User: The target is a DUF4258 domain-containing protein from Desulfurococcaceae, possibly just one domain of it, and the binder is an antibody Fv.

Target sequence: MKIRYTLHALERIHQRGIAKELVEECIRNPDRDEKLEYAHRCIKKLNDMVLIVIYRKDNDSIMILTAFKSTKSINIYRIAAFTY

Starting Fv: VH: QVQLTESGPGLVAPSQSLSITCTVSGFSLTSSSVHWVRQPPGKGLEWLVVISYSGIKYYNSALKSRLSISKDNSKSQVFLKMNSLQTDDTAMYYCAREDPDDYWGQGTTLTVSS VL: DIELTQSPATLSVTPGDSVSLSCRASQSVFNYLHWYQQKSHESPRLLIKYASQSLSGIPSRFSGSGSGTDFTLSINSVETEDFGMYFCQQNSYEQYTFGGGTKLEIK

Here is the predicted structure of the unmutated complex.
Amino acid sequence: MKIRYTLHALERIHQRGIAKELVEECIRNPDRDEKLEYAHRCIKKLNDMVLIVIYRKDNDSIMILTAFKSTKSINIYRIAAFTY
Amino acid sequence: QVQLTESGPGLVAPSQSLSITCTVSGFSLTSSSVHWVRQPPGKGLEWLVVISYSGIKYYNSALKSRLSISKDNSKSQVFLKMNSLQTDDTAMYYCAREDPDDYWGQGTTLTVSS
Amino acid sequence: DIELTQSPATLSVTPGDSVSLSCRASQSVFNYLHWYQQKSHESPRLLIKYASQSLSGIPSRFSGSGSGTDFTLSINSVETEDFGMYFCQQNSYEQYTFGGGTKLEIK
Repeated sequence: MKIRYTLHALERIHQRGIAKELVEECIRNPDRDEKLEYAHRCIKKLNDMVLIVIYRKDNDSIMILTAFKSTKSINIYRIAAFTY
Repeated sequence: QVQLTESGPGLVAPSQSLSITCTVSGFSLTSSSVHWVRQPPGKGLEWLVVISYSGIKYYNSALKSRLSISKDNSKSQVFLKMNSLQTDDTAMYYCAREDPDDYWGQGTTLTVSS
Repeated sequence: DIELTQSPATLSVTPGDSVSLSCRASQSVFNYLHWYQQKSHESPRLLIKYASQSLSGIPSRFSGSGSGTDFTLSINSVETEDFGMYFCQQNSYEQYTFGGGTKLEIK
């Protein structure tokens, strides 16, 4: 698995104080991973917040588009249902 | 109107250092990233380095040990330094902005010759 | 690092011909692949961004296609003003890479 970033994604992560290691941990071990129309969204629980990473995937290649933290709206029942 | 203008020493001896300046107008260095790209005579384009609007820097890995970049937002200037010049560093040096729209300077020629 | 391989290195054509220029990436760059034109003694000019997006002020005879690792710039009915160098460029990662270029020249 090759994880890469655009310059824009690196700017967003820097501005938001999110370590690349945390983004990559979310990619490797997500609590939820959802396919969107043109990208994927992985979600990882962080105490009272969630880390959300938007990425594209092409075989073994991963391109991080953005990452952010949110206090909103991960229902723990929906997380369990999604992962299965 | 957006403009980028390179200025440099023109001729430098081997083993010396290059310092070239990109002066920008029509946009703020706090809102756009600036790249340096070079082109040896009769050859292709080689990307060197970027400095982002927030000051994050990424370098061509083959040249990283010899390159540094900085900027002065208030003077609208981006500065490229390259150490330990050799004759194969002879090239046209461009600064460019890619986002939101593509703009290139006219380039400045560097000749490395004894 | 990501390498971009352009072929052919030189393409000799008569005005009015339609041509295709190839760019291949050593690993997927998704659609983060752009095409530049450089005429003699000029700075590069962006022709196509994100593999296939047209730009204002660029003649419609230029079009791009592809994603992942294989990309094509097509020129329908080459004009005399189109002769020069063509470069592909990727920015899918922390670094930017140019292809070696294709020279489009008059036959």

Where is the site?

Expert: It spans a helical face of the target, with L7, L10, E11, H14 and Q15, the loop residue T6, and strand residues including R4, Y5, R56, K57, D58, S61 and M63. Numbering is sequential along each chain, and antibody residues are marked VH or VL. All structures and outcomes here are computed from predicted interfaces, not measured. Each variant is compared with the parent, the best design so far.

User: What happens with Y to W at VH position 58 and E to F at VL position 94?

Expert: The variant is a far poorer predicted binder. In the parent, VH Y58 in CDR-H2 rests against target L7 and L10, while VL E94 in CDR-L3 touches L10 and forms a salt bridge with K20. The variant has no reliable pose. Larger rings may crowd this patch, and phenylalanine cannot pair with lysine.

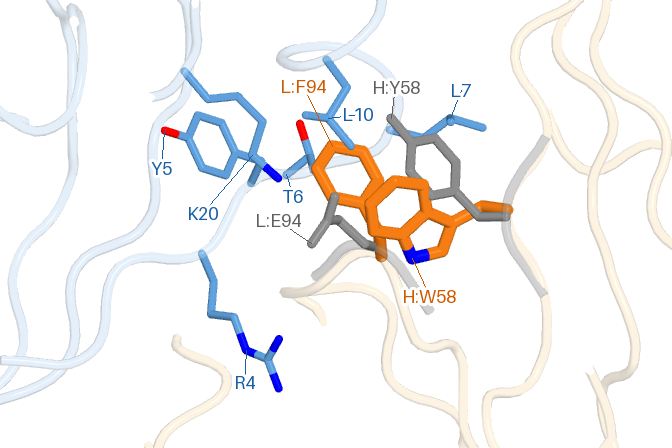
Y to W at VH 58 and E to F at VL 94, overlaid on the parent's pose near target L7, L10 and K20, with old side chains gray, new ones orange and target residues blue. These views use one predicted model apiece and draw its polar contacts as dashes; the text goes by what most predictions agree on, which may be fewer bonds.

User: And Y to E at VL position 32, with S to F at VL position 92?

Expert: This is expected to reduce affinity sharply. VL Y32 in CDR-L1 lies against target T6, and VL S92 in CDR-L3 only grazes R4, Y5, T6 and M63. The variant cannot be placed confidently, and either the new charge or the new bulk could be responsible.

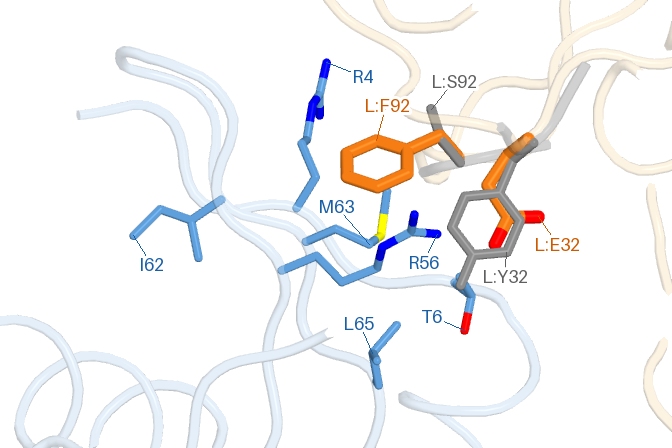
Y to E at VL 32 and S to F at VL 92, overlaid on the parent's pose near target R4, T6 and M63.

User: What about Y to M at VH position 53 and S to M at VL position 92?

Expert: The pair is predicted to destabilize the complex greatly. VH Y53 in CDR-H2 contacts target E11 and Q15 and hydrogen-bonds to Q15. Methionine lacks its hydroxyl, and at VL 92 needs more room than serine. With no dependable pose, the cause stays open.

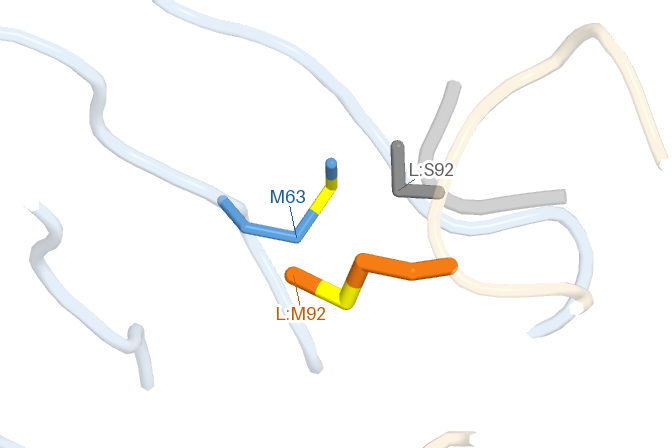
S to M at VL 92, beside target M63.

User: How does Y to E at VL position 32 do alone?

Expert: It is a much poorer predicted binder, again without a trustworthy pose. This mutation therefore suffices for a large loss. The ring probably supplies packing against target T6 that a flexible, charged glutamate cannot.

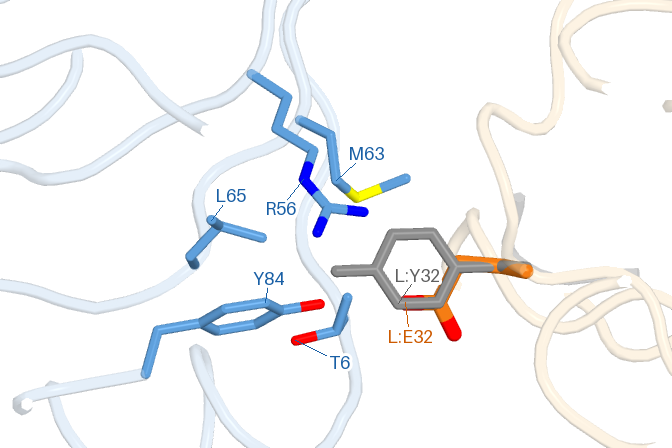
Y to E at VL 32, near target T6, R56 and M63.

User: What of Y to D at VH position 53 and N to Y at VL position 91?

Expert: Affinity is expected to fall steeply, and the pose is uncertain. Aspartate would put a negative charge beside target E11, where the tyrosine sits. VL N91 in CDR-L3 has no stable target contact, but a ring there might disturb the loop.

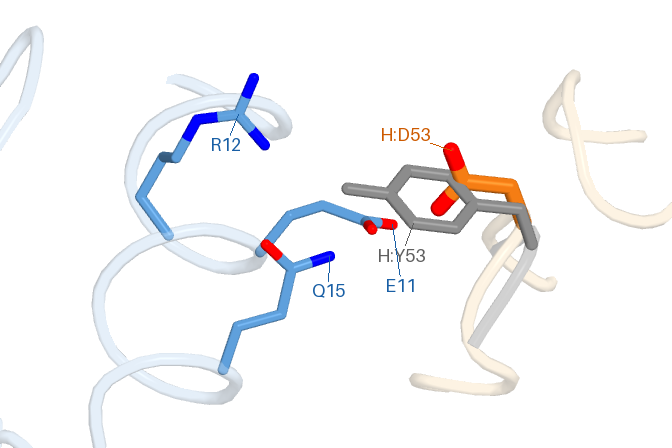
Y to D at VH 53, near target E11, R12 and Q15.

User: And I to V at VH position 56, with Y to P at VL position 93?

Expert: That gives a poorer predicted binder. VH I56 in CDR-H2 reaches target E11 and H14, whereas the shorter valine keeps only H14. In CDR-L3, VL Y93 lies against target R4 and M63, but proline meets Y5, T6, L7 and L10 instead. The new contacts apparently do not make up for what the pair gives up.

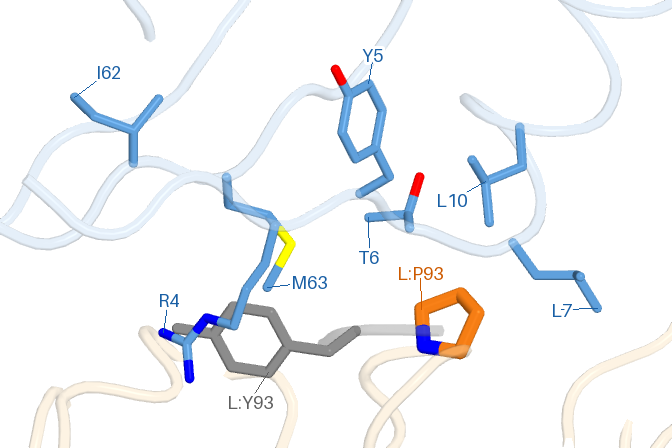
Y to P at VL 93, among target R4, Y5, T6, L7, L10 and M63.

User: What does F to L at VL position 30 do?

Expert: It is predicted to destabilize the complex severely. VL F30 in CDR-L1 nestles against target R56, K57, D58, S61, I62 and M63, and with leucine no convincing pose emerges. Both are hydrophobic, so the flat ring's particular fit to these strands probably matters.

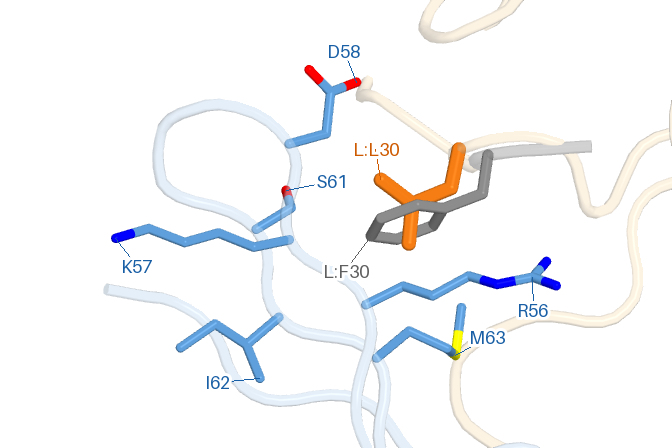
F to L at VL 30, near target R56, K57, D58, S61 and M63.

User: How about S to R at VH position 52 and Y to E at VL position 93?

Expert: Reduced affinity is expected. VH S52 in CDR-H2 hydrogen-bonds to target E11, and VL Y93 leans on R4. Each new charge looks complementary to its neighbor, yet the variant has no reliable pose. Arginine may be too long for the serine's place, though neither mutation is isolated.

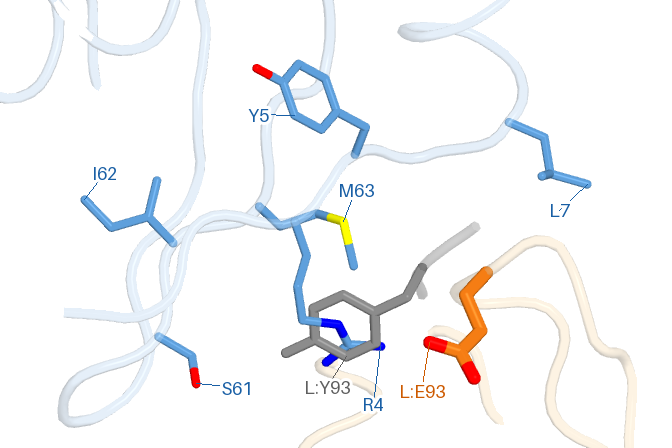
Y to E at VL 93, near target R4 and M63.

User: And Y to S at VH position 53, with S to F at VL position 92?

Expert: The result is a far poorer predicted binder, with no settled pose. Serine at VH 53 may fall short of target E11 and Q15, while phenylalanine at VL 92 may crowd R4 and M63.

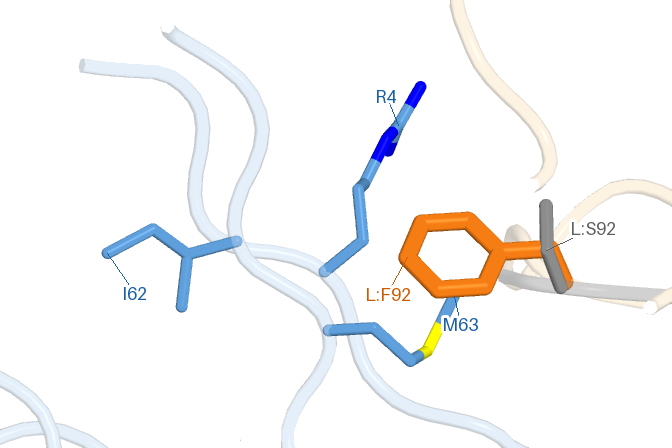
S to F at VL 92, overlaid on the parent's pose near target R4, I62 and M63.

User: What about S to M at VL position 92 and Y to F at VL position 93?

Expert: Together they are expected to reduce affinity greatly, and the binder cannot be placed with confidence. Phenylalanine keeps the ring that meets target R4 and M63, dropping only the hydroxyl. That makes the enlarged VL 92 the likelier cause, though this is an inference.

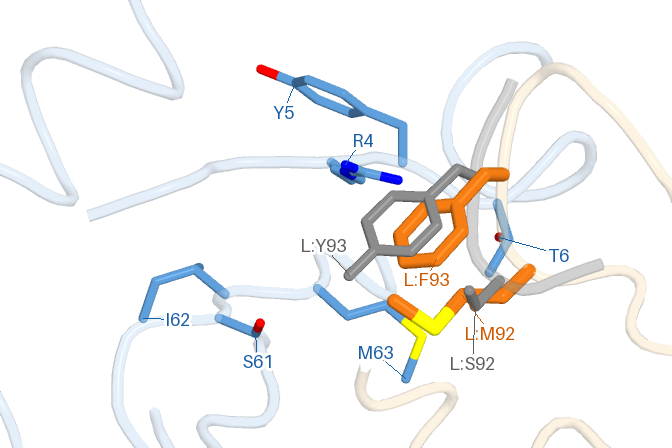
S to M at VL 92 and Y to F at VL 93, near target R4, T6 and M63.

User: And F to H at VL position 30, with S to N at VL position 92?

Expert: Strong destabilization of the complex is predicted, with no dependable pose. Histidine offers the target's strands a smaller, more polar ring than VL F30, and asparagine enlarges VL 92 beside target R4. Either could spoil the fit.

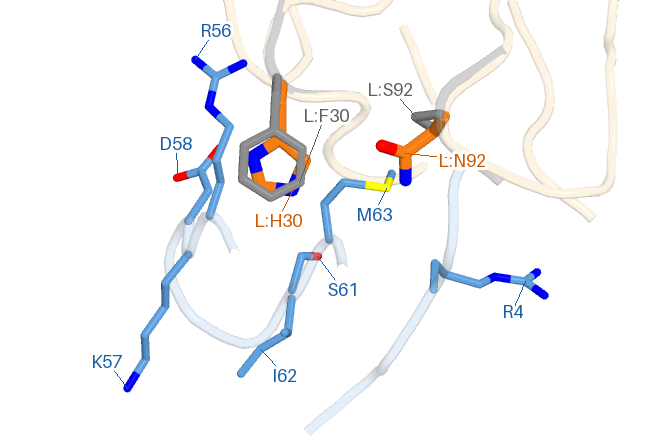
F to H at VL 30 and S to N at VL 92, overlaid on the parent's pose near target R4, R56, D58 and M63.

User: What happens with S to T at VL position 28 and L to V at VL position 55?

Expert: This variant is a better predicted binder and becomes the parent. In CDR-L1, VL T28 keeps serine's packing and hydrogen bond with target D58 and adds a backbone hydrogen bond to R4. Its branching may steady the loop. VL 55 in CDR-L2 has no lasting target contact either way, but its share cannot be separated. The gain comes despite VL F30 losing target I62 and VL E94 losing its salt bridge to K20.

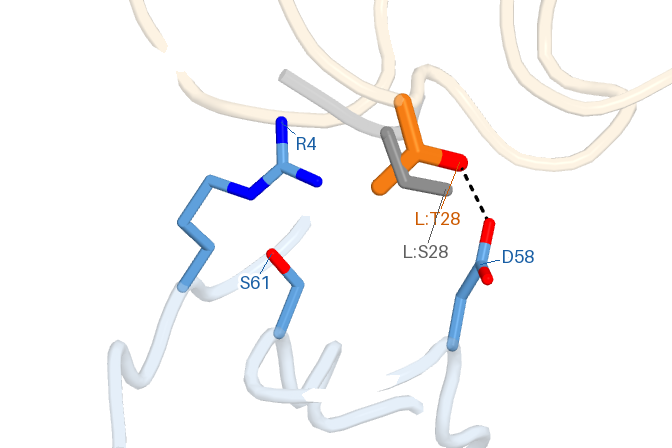
S to T at VL 28, near target R4, D58 and S61.

User: What does Y to K at VH position 53 do?

Expert: It is expected to enhance affinity, so the lysine is carried forward. It still lies against target E11, and although the hydrogen bond to Q15 goes, VH S54 gains a backbone hydrogen bond to E11. A positive charge plausibly suits this acidic neighbor, though no salt bridge is modelled. Methionine, aspartate and serine offered no such charge, but each came with another mutation.

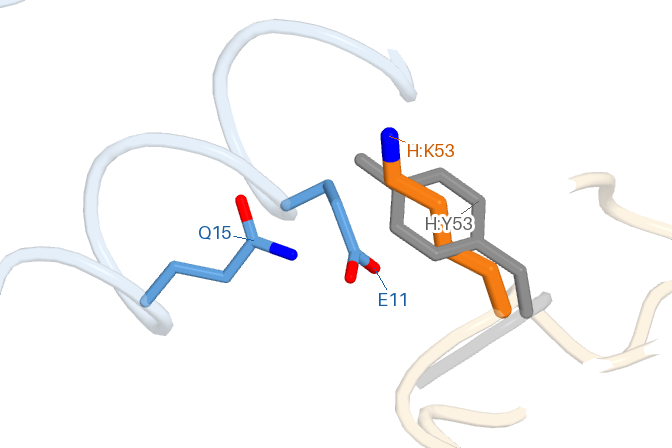
Y to K at VH 53, near target E11 and Q15.

User: And D to N at VH position 99, with F to Y at VL position 30?

Expert: The complex is predicted to be greatly destabilized, and no clear pose emerges. VH D99 in CDR-H3 only brushes target H8, while VL F30 sits against the strands from R56 to M63. An added hydroxyl may not fit there, although the lost charge at VH 99 could also matter.

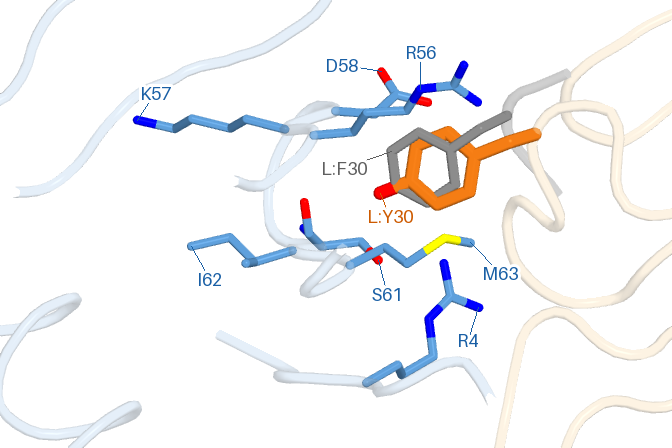
F to Y at VL 30, near target R56, K57, D58, S61 and M63.

User: How about Y to F at VL position 50 and Y to M at VL position 93?

Expert: A better predicted binder results, and both mutations enter the parent. VL M93 lies against target R4, as the tyrosine does, and VL 50 in CDR-L2 makes no consistent target contact before or after. Nearby, VL Q27 gains a hydrogen bond to target R4, and the VL E94 backbone bonds to that of target Y5. Flexible methionine may let the loops settle closer, but the credit belongs to the pair.

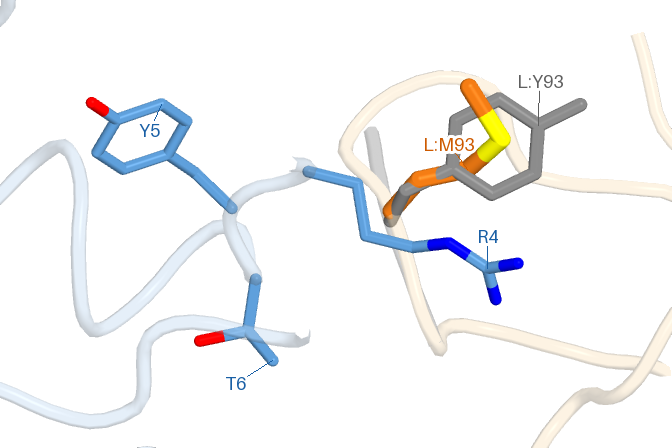
Y to M at VL 93, near target R4, Y5 and T6.

User: What about Y to I at VL position 32?

Expert: This is expected to reduce affinity, so the tyrosine stays. In this parent it touches target T6 and M63. Isoleucine keeps only M63, and VL M93 loses its contact with R4. As with glutamate, the ring's reach toward T6 seems hard to replace.

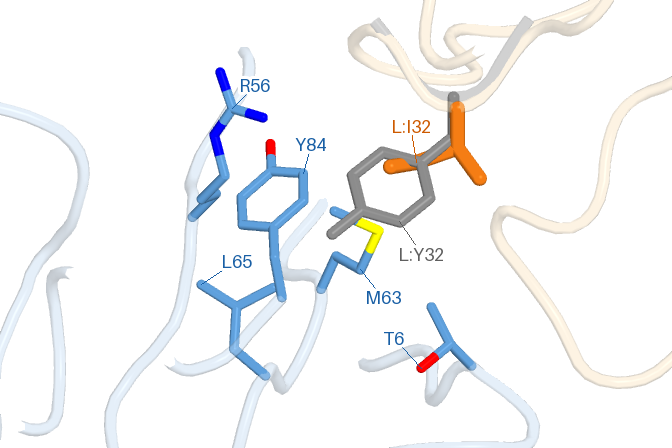
Y to I at VL 32, near target T6, R56 and M63.

User: And V to I at VL position 29, with S to N at VL position 92?

Expert: It is a much poorer predicted binder, lacking a reliable pose. VL V29 in CDR-L1 just skims target R4, while VL S92 now hydrogen-bonds to it. Both mutations add bulk beside that arginine and may disrupt the bonds around it.

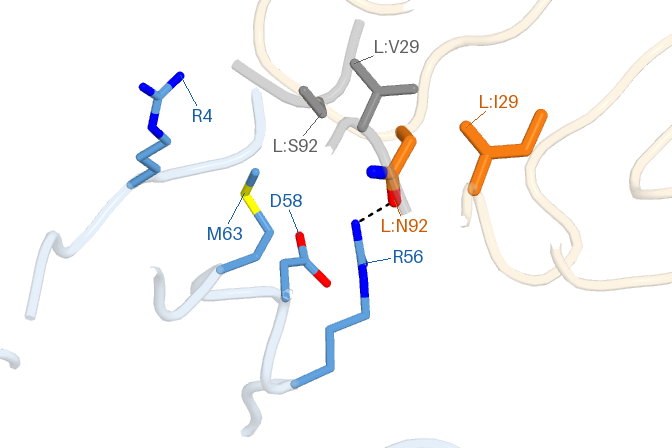
V to I at VL 29 and S to N at VL 92, near target R4 and M63.

User: Which design comes out best overall?

Expert: The one with Y to K at VH position 53 and, in VL, S to T at position 28, Y to F at position 50, L to V at position 55 and Y to M at position 93. It is a far better predicted binder than the start, with a confidently modelled interface.

Final Fv: VH: QVQLTESGPGLVAPSQSLSITCTVSGFSLTSSSVHWVRQPPGKGLEWLVVISKSGIKYYNSALKSRLSISKDNSKSQVFLKMNSLQTDDTAMYYCAREDPDDYWGQGTTLTVSS VL: DIELTQSPATLSVTPGDSVSLSCRASQTVFNYLHWYQQKSHESPRLLIKFASQSVSGIPSRFSGSGSGTDFTLSINSVETEDFGMYFCQQNSMEQYTFGGGTKLEIK

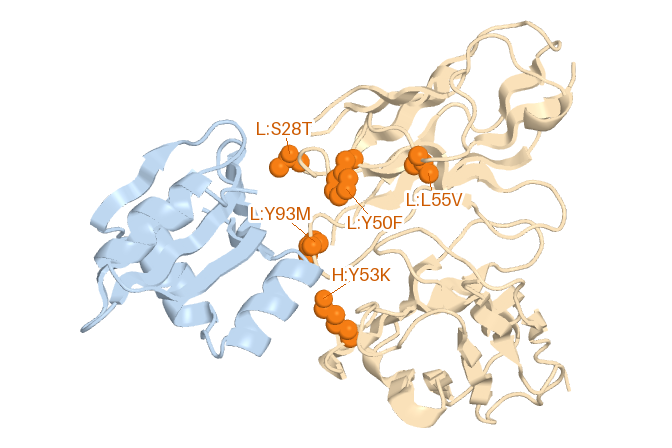
The final complex, with the target pale blue, the binder pale orange and the side chains that differ from the start as orange spheres.

User: So what does this target want from a binder?

Expert: On the target's strands and adjoining loop, the predictions favor aromatic packing: phenylalanine at VL 30 against R56 to D58, S61 and M63, and tyrosine at VL 32 against T6 and M63. Polar partners surround these rings. VL T28 and N31 hydrogen-bond to target D58 and R56, respectively, while VL Q27, S92 and the T28 backbone bond to R4. Methionine at VL 93 rests against that arginine, and the VL E94 backbone pairs with target Y5.

On the helix, they favor small hydroxyl side chains at VH 52 and 54 and lysine at VH 53 around target E11, with VH I56 reaching H14. VH V50, VH Y58 and VL Y96 cover the hydrophobic target L7, and VH Y58 and VL E94 cover L10.

The predictions most clearly argue against replacing the rings at VL 30 and 32. Enlarging VL S92 also looks unfavorable, as do acid at VH 53 and arginine at VH 52, though those mutations appear only in pairs.